# Interface mutations in a minibinder against a Bacillota acyltransferase

Target, an acyltransferase from Bacillota (possibly a single domain): MNWYRIIHTVGMCLHGSGQKRARYLKKHNILRHIGDHCMVMFRKIPLYPKLLSLGDNVWIATGVTFVPHDAIHHMLNNCIAGGKFRENIGCISIEDNVFIGTNSIILPNVTIGPNTIVGAGTLVNKSIGGGGIRWNPSKVYLLIRRICGKAQAYAKCKDRKN

Starting minibinder, 69 residues: HLDLSEEQIRALFPWAKAIVKKLLEDDDYDYDSEFDPNYQEGKAIFAEPNESVSYSRFIPWLERVLADL

This is the structural model for those sequences.
Amino acid sequence: MNWYRIIHTVGMCLHGSGQKRARYLKKHNILRHIGDHCMVMFRKIPLYPKLLSLGDNVWIATGVTFVPHDAIHHMLNNCIAGGKFRENIGCISIEDNVFIGTNSIILPNVTIGPNTIVGAGTLVNKSIGGGGIRWNPSKVYLLIRRICGKAQAYAKCKDRKN
Amino acid sequence: HLDLSEEQIRALFPWAKAIVKKLLEDDDYDYDSEFDPNYQEGKAIFAEPNESVSYSRFIPWLERVLADL
């Protein structure tokens, strides 16, 4: 068990809000990068925190797993005579204004965003461009245009409310 | 299970205490939409003025929050 991860997991557990935990990560330079206005629900420090980069206004819901590498190449090299498969390792980059839904799994060499909502329970195995909503199965997209329609409705309510 | 030496636990205790002390001093409105019993007990452990009582409660708290790390 890594002492660095133990110390900072204890530190994260002593911060009661996801916003305070995000500021804690930034203060201690735990990730490769983390911007402002972030919220993270995880409390355990990821195994390879320097492979994870979060931009500004990134919201990470409960149970999200970042997987910056795996051992699949070992199994494949045992399975295939003369096989020389390489380790699948790489950074995970979450750009600005991204919401990652509950229990989603983010695989290596993935960039998500900007301006993206990832639905709950999504396996993200390839990069996702901005302006979309994605969940499992990963090929279902909802366009941001529906969100803009709701903003217009809120404008009407705002005139009444004030 | 908790796989920490007594020396490691004794090093963690003042670190955790300093964090809680700073958070209690900087007490402005904090959004807390979810009940988190581990956080609540962690705060309570270091609000206890008797250090021996605080330390004795800290050990099982560590076991819980570091489970499956």
């Amino acid at each position: 068990m890594n002492w660095y991860r133990i110390i900072h997991t204890v530190g994260m557990c002593l911060h009661g809000s996801g916003q305070k935990r995000a500021r804690y990560l930034k203060k201690h330079n735990i990730l490769r990068h983390i911007g402002d206005h972030c919220m993270v629900m995880f409390r355990k420090i990821p195994l390879y925190p320097k492979l994870l980069s979060l931009g500004d206004n990134v919201w990470i819901a409960t149970g999200v797993t970042f997987v910056p590498h795996d051992a699949i190449h070992h199994m494949l090299n045992n399975c295939i005579a003369g096989g020389k498969f390489r380790e699948n390792i790489g950074c995970i980059s979450i750009e600005d204004n991204v919401f990652i839904g509950t229990n989603s799994i983010i695989l290596p060499n993935v960039t998500i965003g900007p301006n993206t909502i990832v639905g709950a329970g999504t396996l993200v195995n390839k990069s996702i461009g901005g302006g979309g909503i994605r969940w499992n199965p990963s090929k279902v997209y909802l366009l941001i245009r529906r969100i803009c329609g709701k903003a217009q409705a809120y404008a009407k309510c705002k005139d009444r409310k004030n | 299970h908790l796989d920490l030496s007594e020396e490691q636990i004794r090093a963690l205790f003042p670190w955790a205490k300093a964090i809680v002390k700073k958070l209690l001093e900087d007490d402005d409105y904090d959004y807390d939409s979810e009940f988190d019993p581990n956080y609540q007990e962690g705060k309570a452990i270091f609000a206890e003025p008797n250090e021996s009582v605080s330390y004795s409660r800290f050990i099982p708290w560590l076991e819980r929050v570091l489970a499956d790390l």

The site centers on a target helix that exposes Trp3, Ile6, Ile7, Val10, Cys13 and Leu14. Bordering this largely nonpolar surface are the target's His15–Ser17 loop and its basic residues Lys20, Lys27, Arg43 and Lys44. All structures and binding effects described here come from computation, and none has been measured in a laboratory. Each candidate is made from, and compared with, the best design so far, called the working design.

## The helical face and its margins

The first candidate carries W61I in binder helix 4, where Trp61 rests against target Val10, Cys13 and Leu14. The variant shows a large loss of predicted affinity. No reliable binding geometry emerges, possibly because the shorter, β-branched isoleucine cannot fill the space as an aromatic ring does.

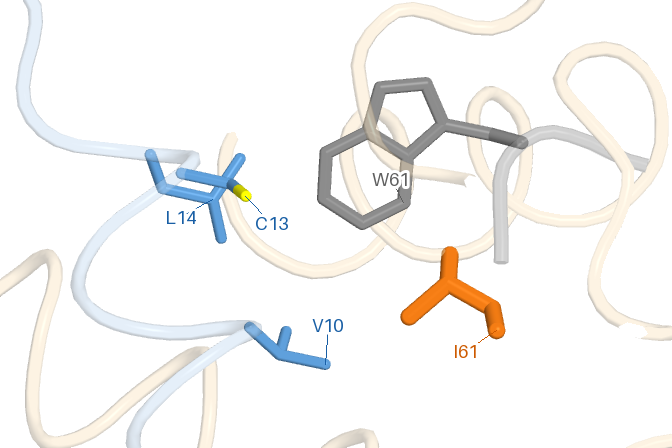
W61I beside target Val10, Cys13 and Leu14, with the old side chain in gray, the new one in orange and target residues in blue. In every panel, a dashed line is a polar contact in that particular model; the text follows the consensus of the predictions, so the two can differ.

The next candidate combines Q8W, W15L and D30H. Binder Gln8 touches target Trp3, and binder Asp30 forms a salt bridge with target Lys20. Binder Trp15 lies against target Ile7, His8 and His28 and hydrogen-bonds to the Ile7 backbone. Predicted binding is far worse than that of the working design. The binder has no dependable placement, and although the loss of either polar interaction could contribute, the mutations cannot be judged separately.

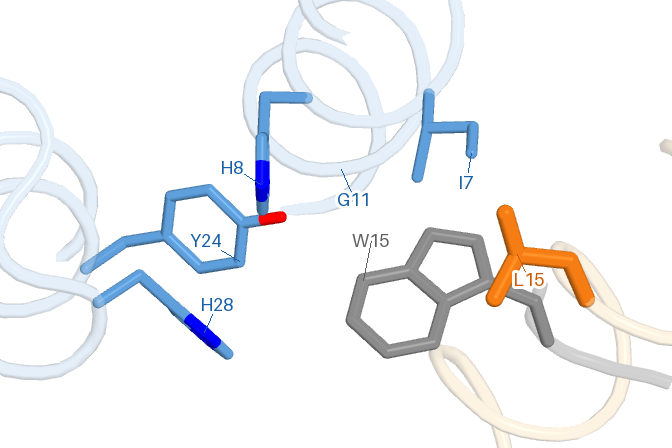
W15L with target Ile7, His8, Gly11, Tyr24 and His28.

W15H replaces the same tryptophan, together with L24E and D26E at binder positions that lack steady target contact. With these mutations, recognition of the target is expected to improve. Binder His15 stays against target Ile7, binder Glu26 forms a salt bridge with target Lys20, and binder Ala11 now meets target Trp3. The longer acid may reach the lysine more easily, but no mutation can be credited alone. All three pass into the working design.

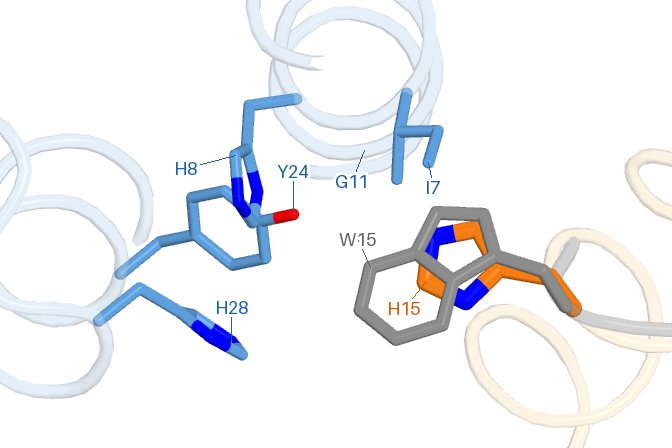
W15H with target Ile7, His8, Gly11, Tyr24 and His28.

P14D replaces a proline in binder helix 1 that has no persistent partner on the target. When it is introduced, the modelled complex is about as tight as before. Asp14 also makes no steady contact. Binder His15 gains a hydrogen bond to target Tyr24 and binder Ile19 reaches target Gly11 and His15, while binder Leu4 leaves target Ile6. These shifts may offset one another, and the proline is retained.

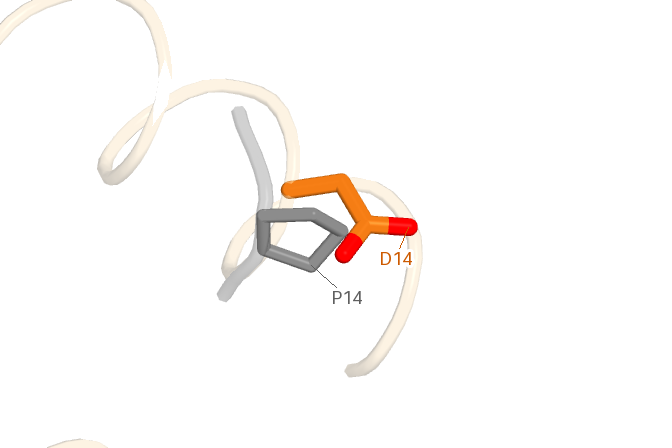
P14D, with no target residue close enough to be drawn.

## The loops and the C-terminal helix

D36Q neutralizes a binder loop aspartate that pairs with target Arg43. The model indicates impaired binding. The binder shifts, and Gln36 settles against target Leu14, His15 and Gly16, making a backbone-to-backbone hydrogen bond with Leu14. Binder Ile19 and Val20 lose that leucine, although binder Leu23 gains it. The salt bridge may help hold the binder in register, a role the new contacts apparently do not replace.

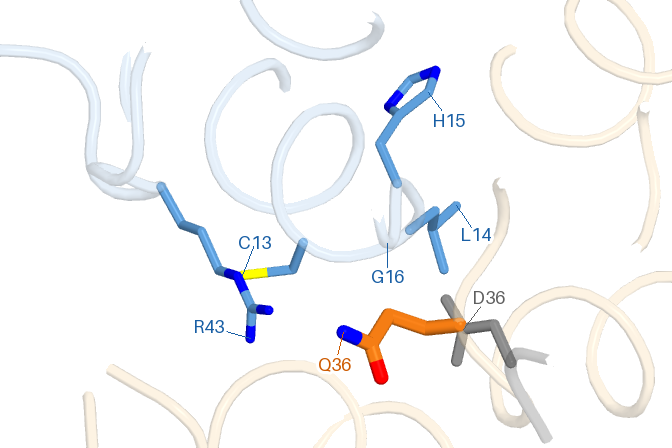
D36Q with target Cys13, Leu14, His15, Gly16 and Arg43.

S54A removes a hydroxyl from binder helix 4 at a position with no steady target contact. For this variant, predicted affinity holds steady. The alanine likewise stays clear of the target, which probably explains the indifference, and it is not carried forward.

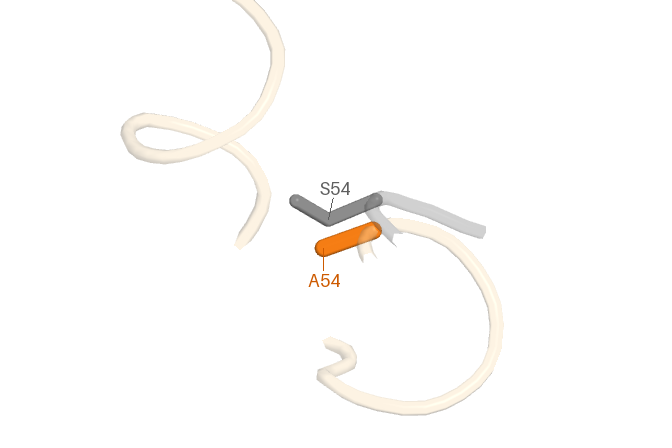
S54A, with no target residue near enough to appear.

L66A shortens a side chain in binder helix 4 that lies against target Ile6, Thr9 and Val10. The result is a loss of predicted affinity. Ala66 only grazes Ile6, suggesting that leucine's bulk is needed to cover this patch. Binder Asp32 and Glu34 pick up target Met39 and Met41, respectively, but helix 1 loses some packing and binder Glu26 loses its salt bridge to target Lys20.

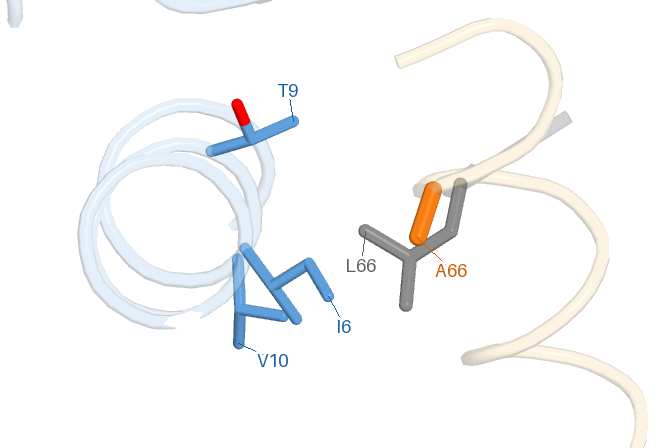
L66A with target Ile6, Thr9 and Val10.

E34L, G42W and L69E are made together. Binder Glu34 has no steady contact, Gly42 brushes target Leu14, and the binder's terminal Leu69 sits against target Arg5, Ile6, Thr9 and Lys44. Computed binding falls far below that of the working design, and no trustworthy complex is obtained. A charge beside target Ile6 or crowding at binder position 42 could be responsible.

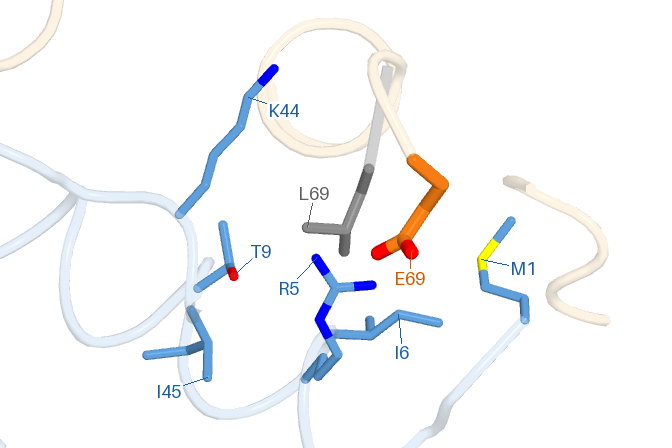
L69E with target Met1, Arg5, Ile6, Thr9, Lys44 and Ile45.

## Helix 1 and its neighbors on helix 4

Another candidate joins Q8K, I19D and D68Q. Binder Gln8 and Ile19 contact target Trp3 and Leu14, respectively, while binder Asp68 skims target Lys44. Recognition of the target is predicted to deteriorate sharply. The binder's position becomes uncertain. Burying a carboxylate against Leu14 is a plausible cause, since shedding its water is costly, though I19D is not tested alone.

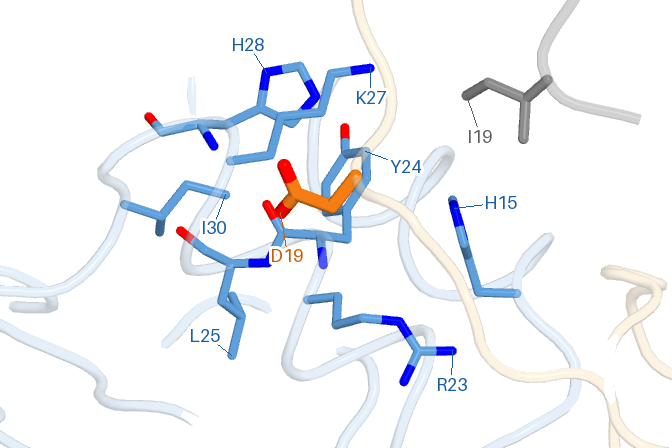
I19D with target His15, Arg23, Tyr24, Lys27 and His28.

H15Y changes the binder histidine that touches target Ile7, while N50D and V53E add acids at binder positions without steady contacts. With these mutations, the modelled complex is much weaker. No clear arrangement is found, so contacts cannot explain the result. Tyrosine may fit poorly, or the added charges may disturb the binder's own fold.

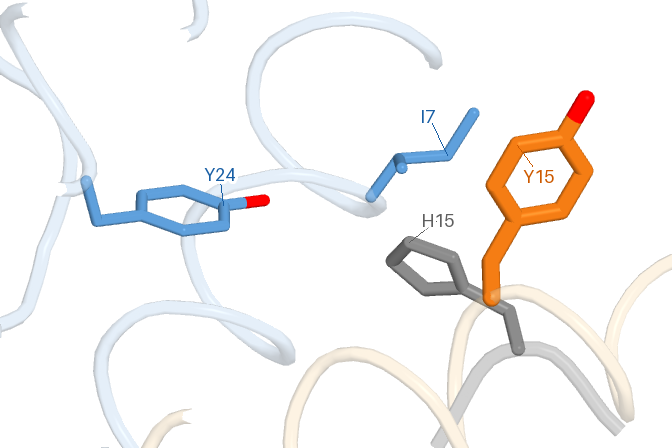
H15Y with target Ile7 and Tyr24.

A16K lengthens a residue in binder helix 1 that lightly touches target Val10 and Leu14. The calculation points to severely impaired binding and yields no credible docking. Alanine probably occupies a tight, nonpolar space that cannot take a long, charged side chain. Slight contact therefore need not mean that a position is free to vary.

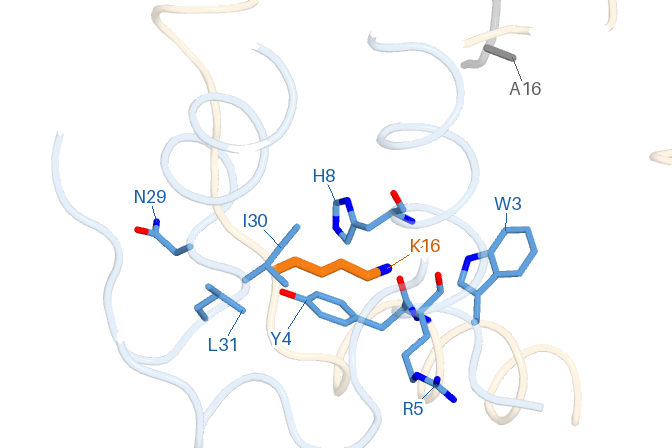
A16K with target Trp3, Tyr4, Arg5, His8 and Ile30.

L12W, W61D and L69Q alter both long binder helices and the tail. Leu12 contacts target Trp3, Ile6 and Ile7; binder Trp61 covers target Val10, Cys13 and Leu14; and binder Leu69 meets target Arg5, Ile6, Thr9 and Lys44. For this variant, predicted affinity declines steeply. The bound geometry is unresolved. An aspartate in the nonpolar center is a likely liability, though the other mutations may add to it.

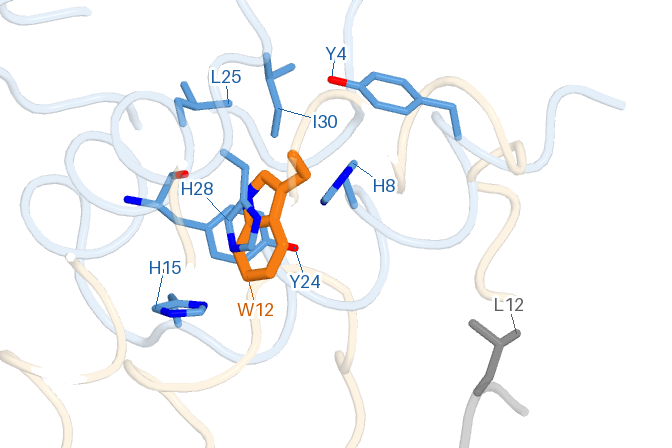
L12W with target Tyr4, His8, His15, Tyr24 and His28.

W61F places a smaller ring where binder Trp61 meets target Val10, Cys13 and Leu14. The variant shows a gain in predicted affinity. Phe61 keeps target Leu14, and neighboring binder Leu62 now reaches target Val10. Given the result with isoleucine, this position seems to prefer a flat aromatic side chain, and phenylalanine may let the helix seat more closely than tryptophan does. W61F joins the working design.

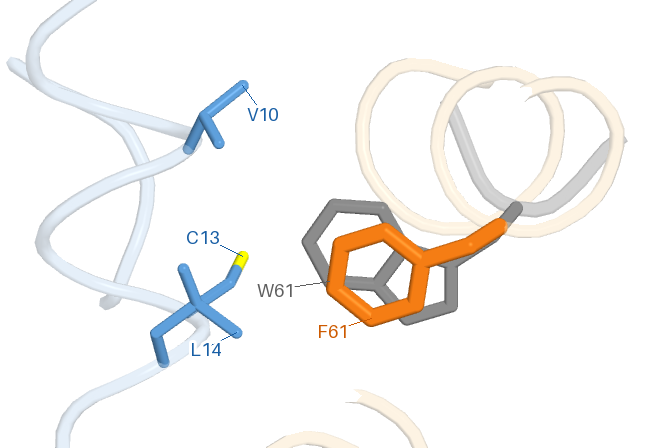
W61F with target Val10, Cys13 and Leu14.

L23F, F61I and L69V exchange one set of nonpolar side chains for another. Binder Leu23 touches target His15, binder Phe61 touches target Leu14, and binder Leu69 lies against target Arg5, Ile6, Thr9 and Lys44. Binding is predicted to be far poorer than that of the working design, with no well-defined complex. This agrees with the earlier isoleucine result at position 61 and suggests that shape matters as well as hydrophobicity, although the other mutations may share responsibility.

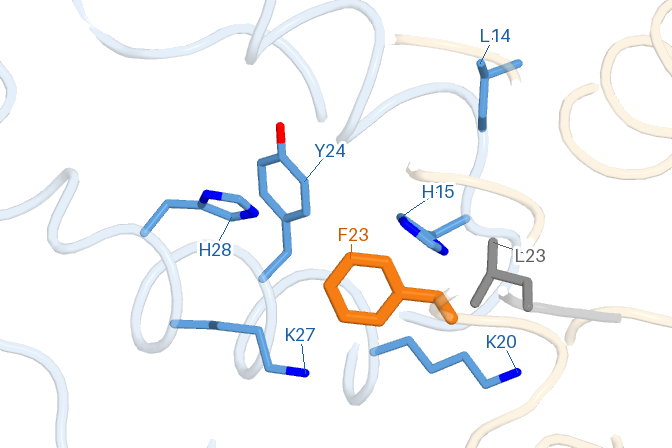
L23F with target Leu14, His15, Lys20, Tyr24, Lys27 and His28.

## The polar rim and the adjoining target helix

D36Q returns alongside Y39L and D68W. Binder Asp36 touches target Gly16 and pairs with Arg43, binder Tyr39 grazes target Cys13, Leu14 and Gly16, and the backbone of binder Asp68 hydrogen-bonds to target Lys44. Should these mutations be made, recognition is expected to deteriorate greatly. The binder cannot be placed reliably. D36Q is already unfavorable alone, and removing another acid near the target's basic residues may compound the effect.

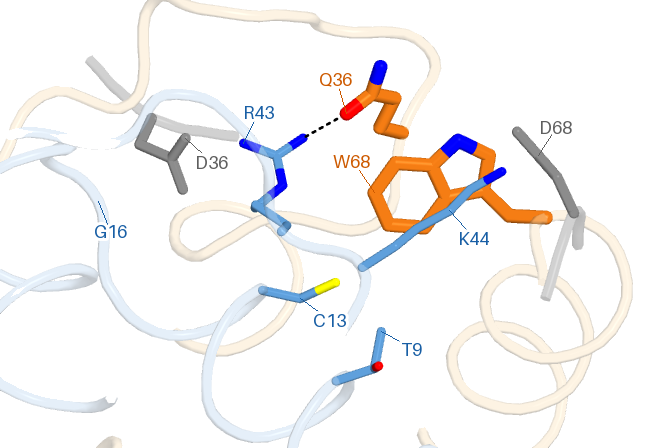
D68W and D36Q with target Thr9, Cys13, Gly16, Arg43 and Lys44.

D32L replaces an aspartate in binder helix 2 that rests on target Ser17. When it is introduced, the computed complex is essentially no different in strength. Leucine touches the same serine, so this edge contact appears not to depend on charge. The working design keeps Asp32.

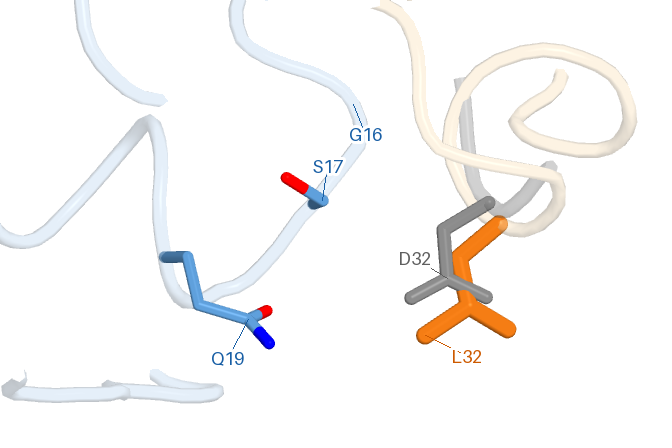
D32L with target Gly16, Ser17 and Gln19.

S33Q, G42W and L66Y each enlarge a binder residue. Ser33 touches target Gly16, binder Gly42 just reaches target Leu14, and binder Leu66 covers target Ile6, Thr9 and Val10. The model reports impaired binding. Binder Gln33 hydrogen-bonds to the target backbone at Leu14, Gly16 and Ser17, binder Trp42 lies on target Leu14, and binder Tyr66 meets target Met1 and Ile6. However, binder Val20 and Phe61 lose target Leu14, and binder Asp30 loses its salt bridge to target Lys20. The new contacts may thus displace more useful ones.

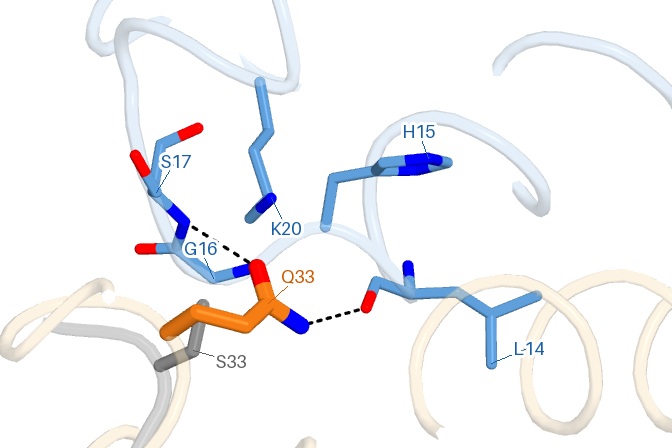
S33Q with target Leu14, His15, Gly16, Ser17 and Lys20.

D36E, N38E and L62I form the next candidate. Binder Asp36 engages target Gly16 and Arg43, binder Asn38 lightly contacts target Cys13, Leu14 and Arg43, and binder Leu62 rests on target Val10. Predicted affinity declines greatly, and no convincing complex remains to show why. Extra negative charge near Arg43 is evidently not enough, perhaps because side-chain length there, or branching at binder position 62, also matters.

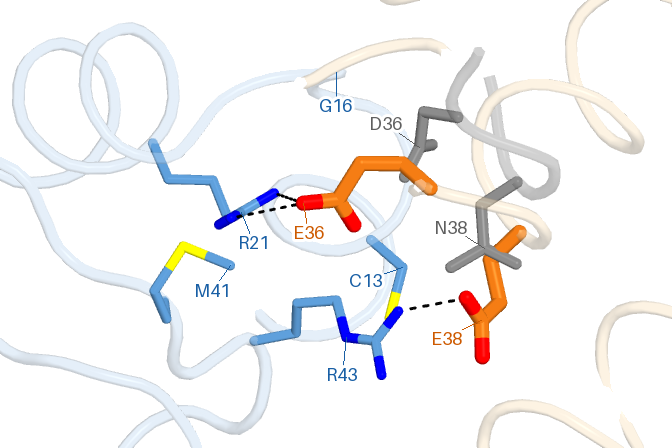
D36E and N38E with target Cys13, Gly16, Arg21, Met41 and Arg43.

L12V trims the leucine of binder helix 1 that sits among target Trp3, Ile6 and Ile7. The variant loses predicted affinity. Val12 touches target Trp3 and Val10 but neither isoleucine. Binder His15 trades its hydrogen bond to the target Ile7 backbone for one to target Tyr24, and binder Leu62 leaves target Val10. Valine is probably too short to fill the same space without adjustments nearby.

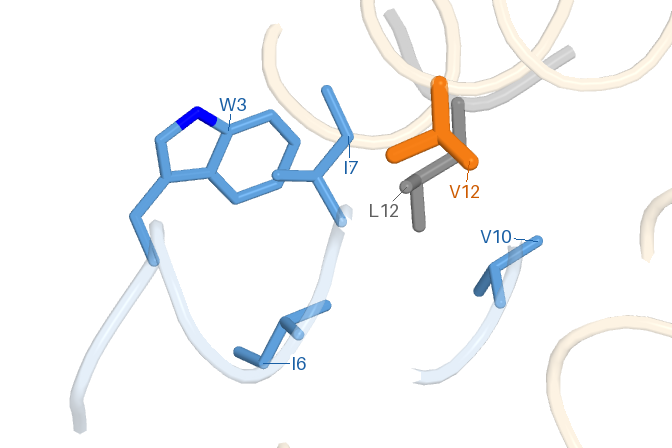
L12V with target Trp3, Ile6, Ile7 and Val10.

## The interface as a whole

The best design overall is the W61F candidate, which also carries W15H, L24E and D26E. It is predicted to bind far better than the starting design, and its interface is modelled with confidence.

Final sequence: HLDLSEEQIRALFPHAKAIVKKLEEEDDYDYDSEFDPNYQEGKAIFAEPNESVSYSRFIPFLERVLADL

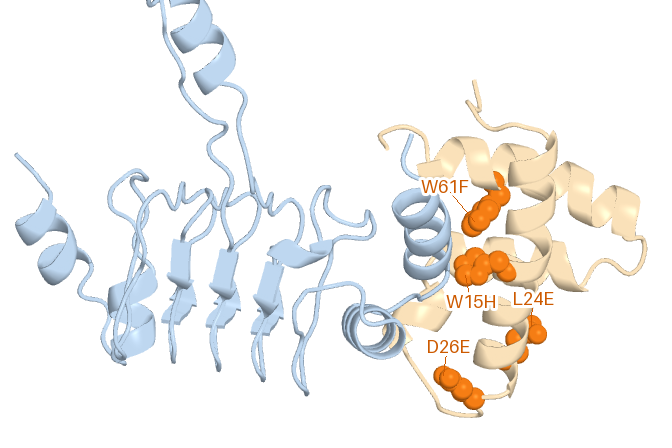
The final complex, with the target in pale blue, the binder in pale orange and side chains that differ from the start as orange spheres.

The predictions favor a closely fitted nonpolar face along the target helix. Binder positions 12 and 66 do better with leucine than with the shorter residues tried, together covering target Trp3, Ile6, Ile7, Thr9 and Val10. Binder position 61 favors an aromatic ring, phenylalanine over tryptophan, which joins binder Ile19 and Val20 around target Leu14, while position 16 favors a small residue. Binder His15, Leu62, Val65 and Leu69 extend this face, although their individual contributions are not isolated.

At the rim, the predictions favor binder Asp36 opposite target Arg43, and the final model pairs binder Asp28 and Asp30 with target Lys20. Binder positions 14, 32 and 54 tolerate the substitutions tried without benefiting from them. The computed results argue against placing charge in the nonpolar face, shortening its leucines, putting isoleucine at position 61, neutralizing Asp36, or adding bulk that displaces the packing around target Leu14.